Nanobody variants against a streptococcal MarR-family regulator

Target, a MarR-family transcriptional regulator from an unclassified Streptococcus, possibly a single domain: MQGPFERFRLFVNLLESRARSLAKDYAVENLAGPQGVSLLYLINHQKEESYIRDIERRLKVSKSVASGLIKRMEKNGYVTIVPSQKDKRYKQVLLTDLGKTEGQRFSIFVDAIHDQLFEGISKSDIRTALHVLDRLQKNLEKGDQDV

Starting nanobody: QVQLVESGGGLVQAGGSLRLSCAASGNIPRYYILGWYRQTPGSQRELVATIVSRKNRPAGNTNYVDSVKGRFTISGDNAKNTVYLQMSSLKPEDTAVYYCNLQVVPPKKGRFTDYWGQGTQVTVSS

Here is the predicted structure of the unmutated complex.
């Protein structure tokens, strides 16, 4: 019998394979992974200044990893880094016009993945599954603290 | 076939208002981006405002170019596949041809594609 870890591994591999295929249809191949997630965060938080630490929190990565990611996104033309209007000690991350359009394209790509993933599954079952995943994640985080 | 029909352009004095509309018709998928770009002679077409449309869901996020934030408002009517651009506090630099744009993956395994309207002239006199 396959154990739950092997089952999760297989699921992740299938999801990644399907997402890669759909990314080609939506012309977002270059946004796979953290750049796309960051763009999605930024287009959804345009009412306020966004900072590198907001990306740290959203992706649950270190400051140095988030800074490297934002620099790559700036090099790719998706964002610019400018002084904050609120506090000049901080730097805000601004979307370029390219970043805005690519971010919206990525958002409908995510919608398409979710439609395929959750087809025929009730909202109640989806909610339960997400709750279980949340508890599994918390159990893994406890292991890091106790070691 | 997708068709886009724009209306609402014209001549207006600085400080005035206009409302553009764009109706999309044809076989339009569940998710799409609909909005407005503009172009002056000798320049590339530039983003003005766009909105994510989702059938049977609230509309997704909106985008605006910085120069129009606070002055222009994009809104949609998903039942009519129609987008509106309410333009207020118009400035001479807003003078351009405004193009309706639909971004979509076509229903039968197509690649992401832009559809464009014919454009409507907006002229803001000082």
């Amino acid at each position: 019998m396959q154990g739950p870890f092997e089952r999760f591994r297989l699921f992740v591999n299938l999801l990644e394979s399907r997402a890669r295929s759909l990314a080609k249809d939506y012309a977002v191949e270059n946004l796979a992974g953290p750049q796309g997630v960051s763009l999605l965060y930024l287009i959804n938080h345009q009412k306020e200044e966004s900072y590198i630490r907001d990306i740290e929190r959203r992706l649950k990565v270190s400051k140095s990893v988030a800074s490297g990611l934002i620099k790559r996104m700036e090099k790719n033309g998706y964002v610019t880094i400018v002084p904050s209007q609120k506090d000049k000690r901080y730097k805000q991350v601004l979307l370029t016009d390219l970043g805005k359009t690519e971010g919206q394209r990525f958002s409908i790509f995510v919608d398409a993945i979710h439609d395929q993933l959750f087809e025929g599954i009730s909202k109640s079952d989806i909610r339960t599954a997400l709750h279980v995943l949340d508890r599994l994640q918390k159990n893994l985080e406890k292991g890091d603290q106790d070691v | 076939q997708v068709q886009l029909v724009e209306s609402g352009g014209g001549l207006v004095q600085a400080g005035g208002s206009l409302r553009l509309s764009c109706a999309a018709s044809g076989n339009i998928p569940r998710y799409y981006i609909l909005g407005w770009y503009r172009q002056t002679p000798g320049s590339q077409r530039e983003l003005v405002a766009t909105i994510v449309s989702r059938k049977n869901r609230p509309a997704g996020n909106t985008n605006y170019v910085d120069s129009v934030k606070g002055r222009f408002t994009i809104s949609g009517d998903n039942a009519k596949n129609t987008v509106y651009l309410q333009m207020s506090s118009l400035k001479p630099e807003d003078t351009a041809v405004y193009y309706c744009n639909l971004q979509v993956v076509p229903p039968k395994k197509g690649r992401f594609t832009d559809y464009w309207g014919q454009g409507t002239q907006v002229t803001v006199s000082s």

The site is mostly helical. One target stretch presents Lys100, Gln104, Arg105, Ile108, Asp111 and Asp115, mainly to the nanobody's CDR1, CDR2 and framework, while target Lys24 to Ala27 meet CDR3. Numbering is sequential along each chain and follows no antibody scheme. All structures and binding effects here are computed, not measured. Mutations are always in the binder, and each variant is compared with the parent, the best design so far.

The first variant is p.Arg111Lys, in CDR3. Arg111 pairs with target Glu29, packs against Ala27 and hydrogen-bonds to the Lys24 backbone. The mutation is predicted to improve binding and enters the parent. Lys111 makes no stable contact, but binder Gln103 now hydrogen-bonds to target Arg105, and binder Val105 and Pro106 reach target Ile108 and Tyr26, respectively. Some other contacts lapse, so the gain may come from the loop settling differently.

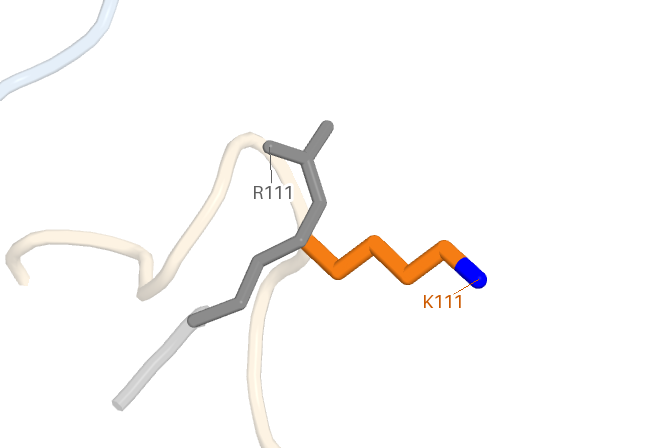
The p.Arg111Lys site, with the old binder overlaid on the new pose: old side chains are gray, new ones orange and target residues blue, though none is near enough to appear here. In every panel, a dashed line is a polar contact in that particular model; the discussion ignores those that don't recur across predictions.

Next, p.Ile33Asp replaces a CDR1 side chain that rests on target Ile108. Predicted binding is much weaker, and the parent stays. No reliable pose emerges, plausibly because a carboxylate pays heavily to shed its water against a hydrophobic surface.

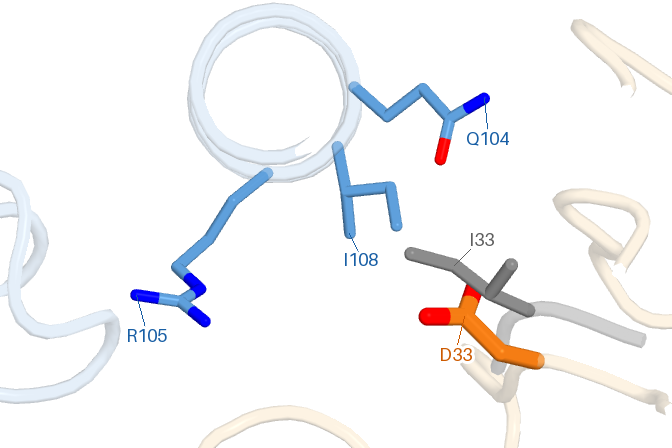
Close-up of p.Ile33Asp with target Gln104, Arg105 and Ile108.

In p.Tyr32Phe, a CDR1 residue that only grazes target Ile108 loses its hydroxyl. Predicted binding is essentially unchanged, and Tyr32 is kept. Phenylalanine makes the same glancing contact, suggesting that the hydroxyl adds little.

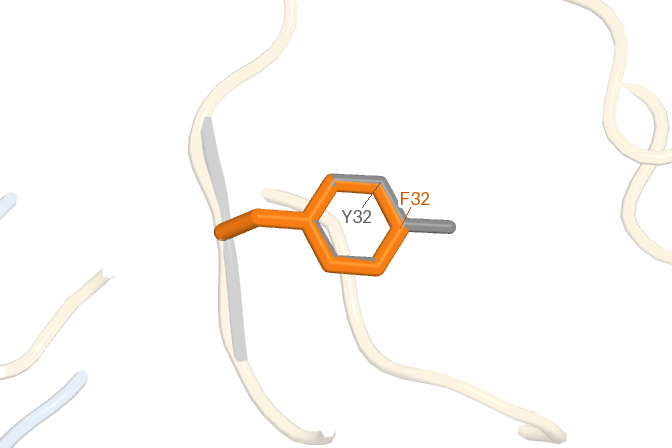
Close-up of p.Tyr32Phe, with no target residue close enough to draw.

The CDR3 mutation p.Phe112Gln removes a ring that lies against target Arg105. It is expected to reduce affinity sharply and is dropped. Gln112 finds no lasting partner, and binder Gln103 and Pro107 lose their contacts with target Arg105 and Tyr26. The ring probably both covers the arginine and braces the loop.

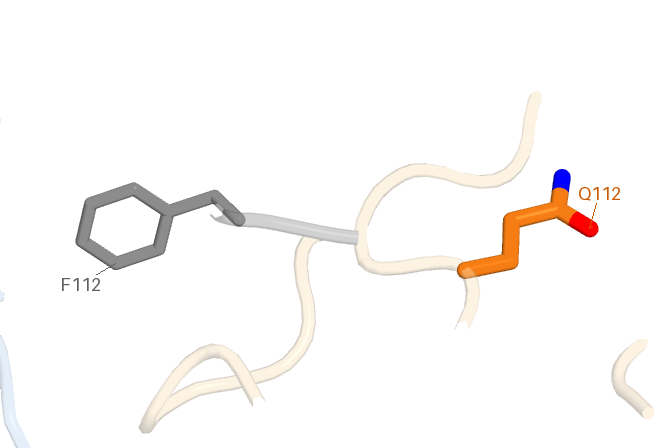
The p.Phe112Gln site, with the old binder overlaid on the new pose and no target residue in range.

With p.Pro106Lys, the change falls on a CDR3 proline packed against target Tyr26. This is predicted to diminish binding, so the parent is unchanged. Lys106 has no persistent contact, and despite gains elsewhere, binder Val52 and Val105 leave target Ile108. A long, flexible, charged side chain may suit this part of the loop poorly.

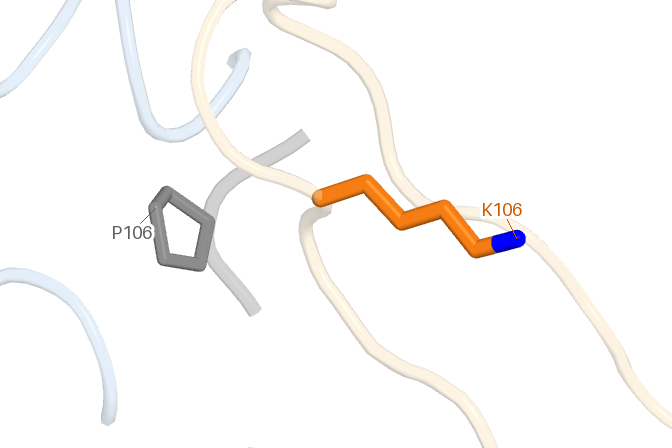
The p.Pro106Lys site, with the old binder overlaid on the new pose and no target residue nearby.

The variant p.Arg54Tyr + p.Arg57His + p.Gln103Trp alters two loops. In CDR2, Arg54 and Arg57 form salt bridges with target Asp111 and Asp115, respectively, while Gln103 hydrogen-bonds to target Arg105. The set is predicted to impair binding severely and is discarded. The pose shifts: Tyr54 hydrogen-bonds to target Asp111, His57 disengages, and Trp103 lies against target Arg105 and Ile108. Lost charge pairing and added bulk are both plausible causes.

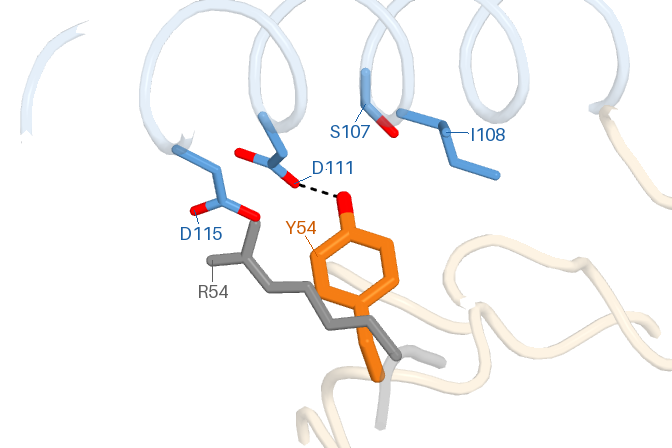
Close-up of p.Arg54Tyr with target Ser107, Ile108, Asp111 and Asp115.

Next comes p.Lys55Ile + p.Gly110Arg + p.Phe112Trp + p.Asp114Asn. Of the old residues, only Phe112 has a steady contact, with target Arg105. The combination is expected to enhance affinity and becomes the parent. Arg110 packs along target Lys24 and Asp25, forming a salt bridge with the aspartate. Trp112 covers target Arg105 and Ile108 and hydrogen-bonds to the Tyr26 backbone, as an indole NH can and a phenyl ring cannot. Ile55 makes no stable contact, and Asn114 just brushes target Arg105. Arg110 and Trp112 are the likeliest contributors, though neither is tested alone.

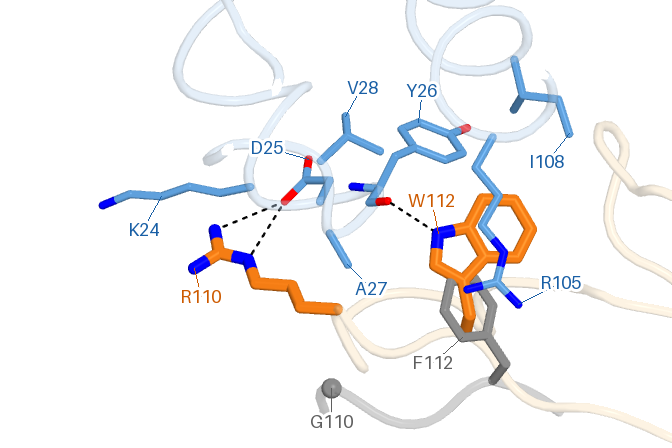
Close-up of p.Phe112Trp and p.Gly110Arg with target Lys24 to Val28, Arg105 and Ile108.

Within CDR3, p.Gln103Asp + p.Val105Pro + p.Pro106Asn replaces the glutamine bonded to target Arg105, a valine against target Tyr26, and a proline that by now has no steady partner. Predicted binding is stronger, and all three are carried forward. Asp103 turns the hydrogen bond into a salt bridge, Pro105 keeps the tyrosine contact, and Asn106 skims target Asp25. Binder Pro107 also settles onto target Asp25 and Tyr26. Charge pairing and a reshaped loop could each help.

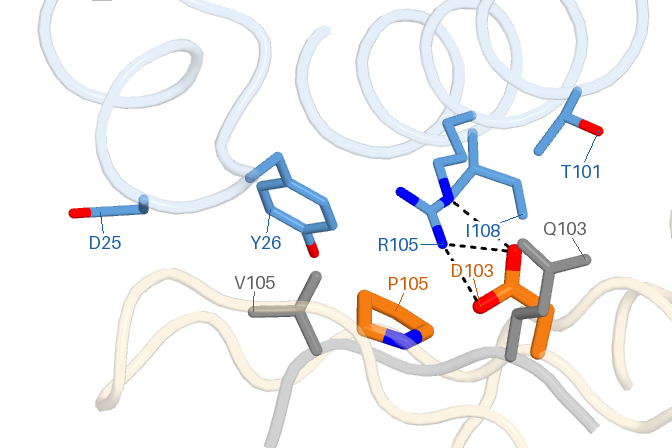
Close-up of p.Gln103Asp and p.Val105Pro with target Asp25, Tyr26, Thr101, Arg105 and Ile108.

On this parent, p.Tyr32Phe is tried again, with Tyr32 still at the edge of target Ile108. Predicted binding stays about level, and the mutation is not adopted. Phe32 sits just as lightly on the target.

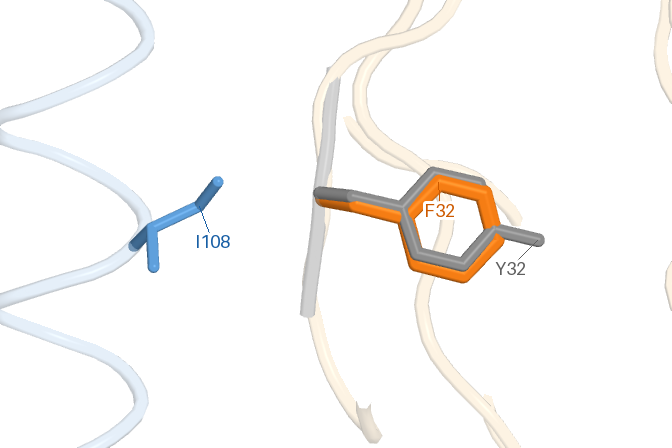
Close-up of p.Tyr32Phe with target Ile108.

The following variant is p.Tyr31Arg + p.Tyr32Gln + p.Val52Gln + p.Asp103Asn. Tyr31 spans target Ile108, Asp111 and Asp115, hydrogen-bonding to the last, and Tyr32 is peripheral. Val52 packs against target Gln104 and Ile108, and Asp103 pairs with target Arg105. These changes are predicted to diminish binding greatly and are set aside. Arg31 gains a salt bridge to target Asp115, Gln32 stays peripheral, and Gln52 hydrogen-bonds to target Ser107 and Asp111. Asn103 keeps only a hydrogen bond to the arginine. The new polar contacts may not repay a lost charge pair and more polar surroundings for target Ile108.

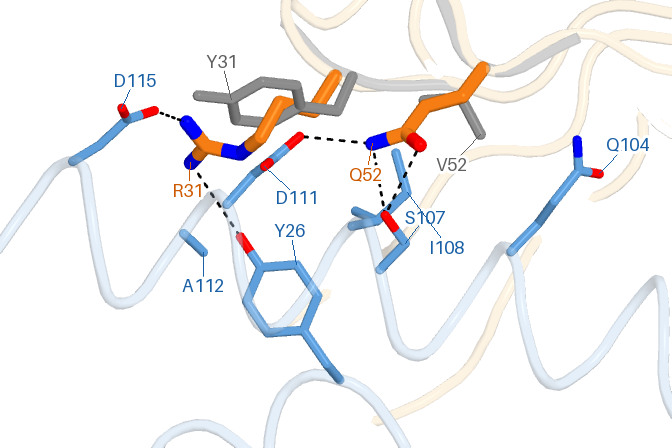
Close-up of p.Tyr31Arg and p.Val52Gln with target residues including Tyr26, Ser107, Ile108, Asp111 and Asp115.

In p.Tyr32Asn + p.Ile33Phe + p.Asp103Leu + p.Pro105Leu, the peripheral Tyr32 changes along with Ile33, which now nestles among target Gln104, Arg105 and Ile108. Asp103 and Pro105 are the partners of target Arg105 and Tyr26. Predicted binding is far weaker, and the parent stands. Without a dependable pose, crowding by Phe33 and loss of the salt bridge remain conjectures.

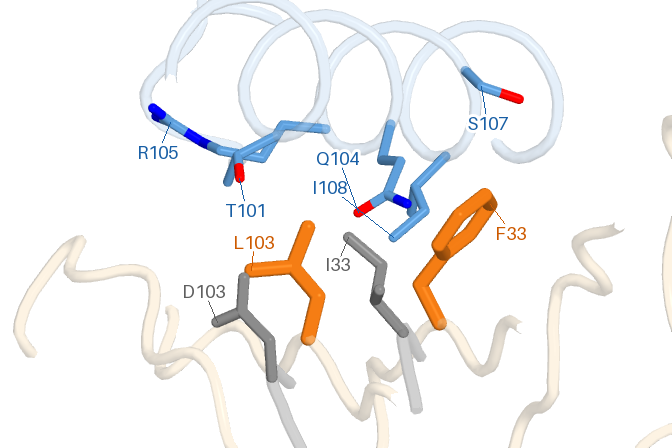
Close-up of p.Ile33Phe and p.Asp103Leu with target Thr101, Gln104, Arg105, Ser107 and Ile108.

The set p.Arg30Tyr + p.Thr50Tyr + p.Asp103Ser involves all three CDRs. Arg30 pairs with target Asp115, Thr50 hydrogen-bonds to target Gln104, and Asp103 pairs with target Arg105. It is expected to reduce affinity substantially and is not kept. Tyr30 and Ser103 hardly reach the former partners. Tyr50 packs against target Lys100 and Gln104 and bonds to the Lys100 backbone, but framework Asn61, Thr62 and Asn63 lose hydrogen bonds. The ring may wedge the framework away, compounding the loss of charge pairing.

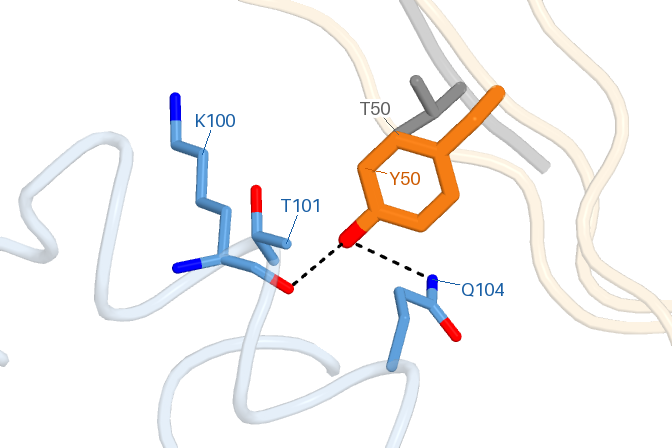
Close-up of p.Thr50Tyr with target Lys100, Thr101 and Gln104.

Next is p.Tyr31Arg + p.Ile51Tyr + p.Arg57Ala + p.Arg110Asn. Tyr31 lies across target Ile108, Asp111 and Asp115, and Ile51 only brushes target Gln104. Arg57 bridges target Asp111 and Asp115, while Arg110 pairs with target Asp25. The variant is predicted to impair binding and is left behind. Arg31 now pairs with target Asp111 and Asp115, but Ala57 has no stable contact and Tyr51 remains marginal. Asn110 hydrogen-bonds to target Asp25 and the Lys24 backbone. The charge added in CDR1 apparently cannot offset the other changes, which also cost framework contacts.

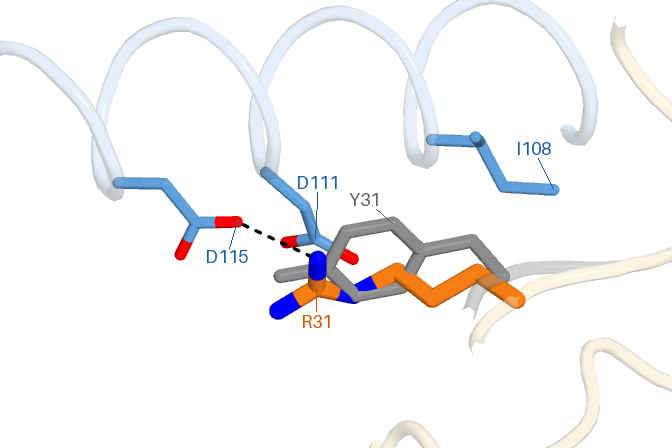
Close-up of p.Tyr31Arg with target Ile108, Asp111 and Asp115.

The variant p.Tyr32Leu + p.Thr50Ile + p.Arg57Ile + p.Trp112Gln replaces the peripheral tyrosine, the threonine bonded to target Gln104, the arginine bridging target Asp111 and Asp115, and the tryptophan covering target Arg105 and Ile108. Predicted binding is much weaker, so the parent remains. No trustworthy pose is found. Gln112 is a suspect, given its earlier effect alone, but the isoleucines also remove polar side chains from the interface.

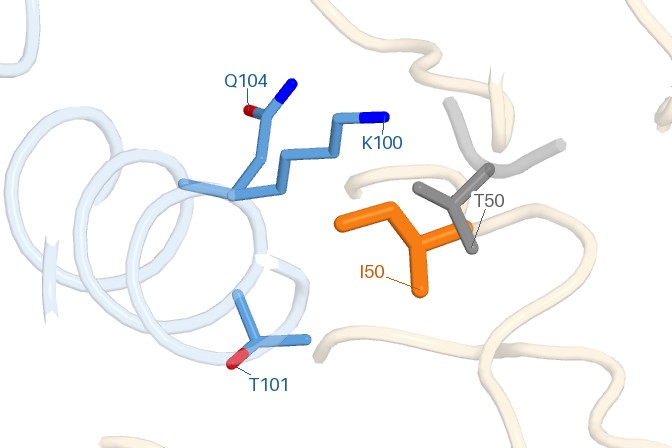
Close-up of p.Thr50Ile with target Lys100, Thr101 and Gln104.

In p.Ile33Asn + p.Arg54Lys + p.Pro107Asn + p.Arg110Tyr, the old Ile33 packs among target Gln104, Arg105 and Ile108, and Arg54 pairs with target Asp111. Pro107 rests on target Asp25 and Tyr26, and Arg110 pairs with that aspartate. The mutations are predicted to impair binding markedly and are not retained. Asn33 scarcely meets the target, and Lys54 switches to target Asp115, which binder Arg57 releases. Asn107 loses the tyrosine contact, while Tyr110 keeps the packing without the salt bridge. Poorer nonpolar contact and lost charge pairing probably add up.

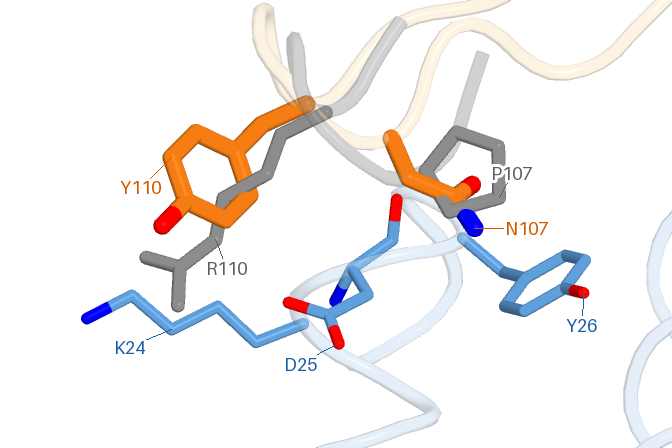
Close-up of p.Arg110Tyr and p.Pro107Asn with target Lys24, Asp25 and Tyr26.

The best design overall is the last parent, p.Lys55Ile + p.Gln103Asp + p.Val105Pro + p.Pro106Asn + p.Gly110Arg + p.Arg111Lys + p.Phe112Trp + p.Asp114Asn. Its interface is modelled with confidence, and its predicted binding is far stronger than that of the start.

Final nanobody: QVQLVESGGGLVQAGGSLRLSCAASGNIPRYYILGWYRQTPGSQRELVATIVSRINRPAGNTNYVDSVKGRFTISGDNAKNTVYLQMSSLKPEDTAVYYCNLDVPNPKKRKWTNYWGQGTQVTVSS

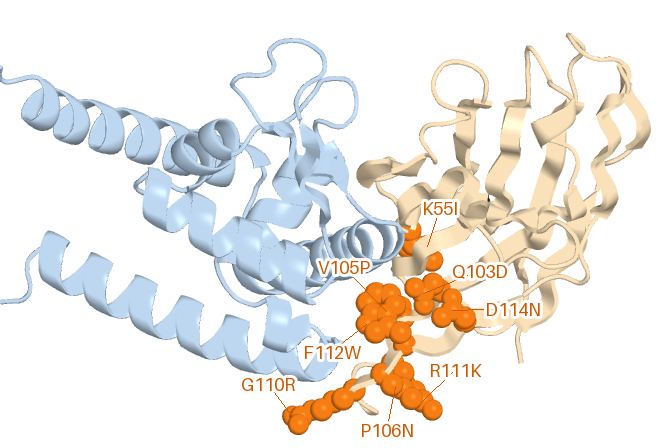
The final complex, with the target pale blue, the binder pale orange and side chains that differ from the start as orange spheres.

The predictions favor a nonpolar center around target Ile108, supplied by binder Ile33, Val52, the Tyr31 ring and an aromatic residue at 112 that also covers target Arg105. Around it they favor complementary charges: binder Arg30, Arg54 and Arg57 for target Asp111 and Asp115, Arg110 for target Asp25, and Asp103 for target Arg105. Binder Pro105 and Pro107 suit target Tyr26, and a small, polar Thr50 leaves room for framework residues 61 to 64 to hydrogen-bond with target Gln46, Lys100 and Gln104. Binder position 32 accepts tyrosine or phenylalanine.

Single mutations argue most clearly against aspartate at binder position 33, glutamine at 112 and, less strongly, lysine at 106. Evidence from combined mutations is less specific, but it disfavors adding bulk at 50 or giving up the surrounding salt bridges.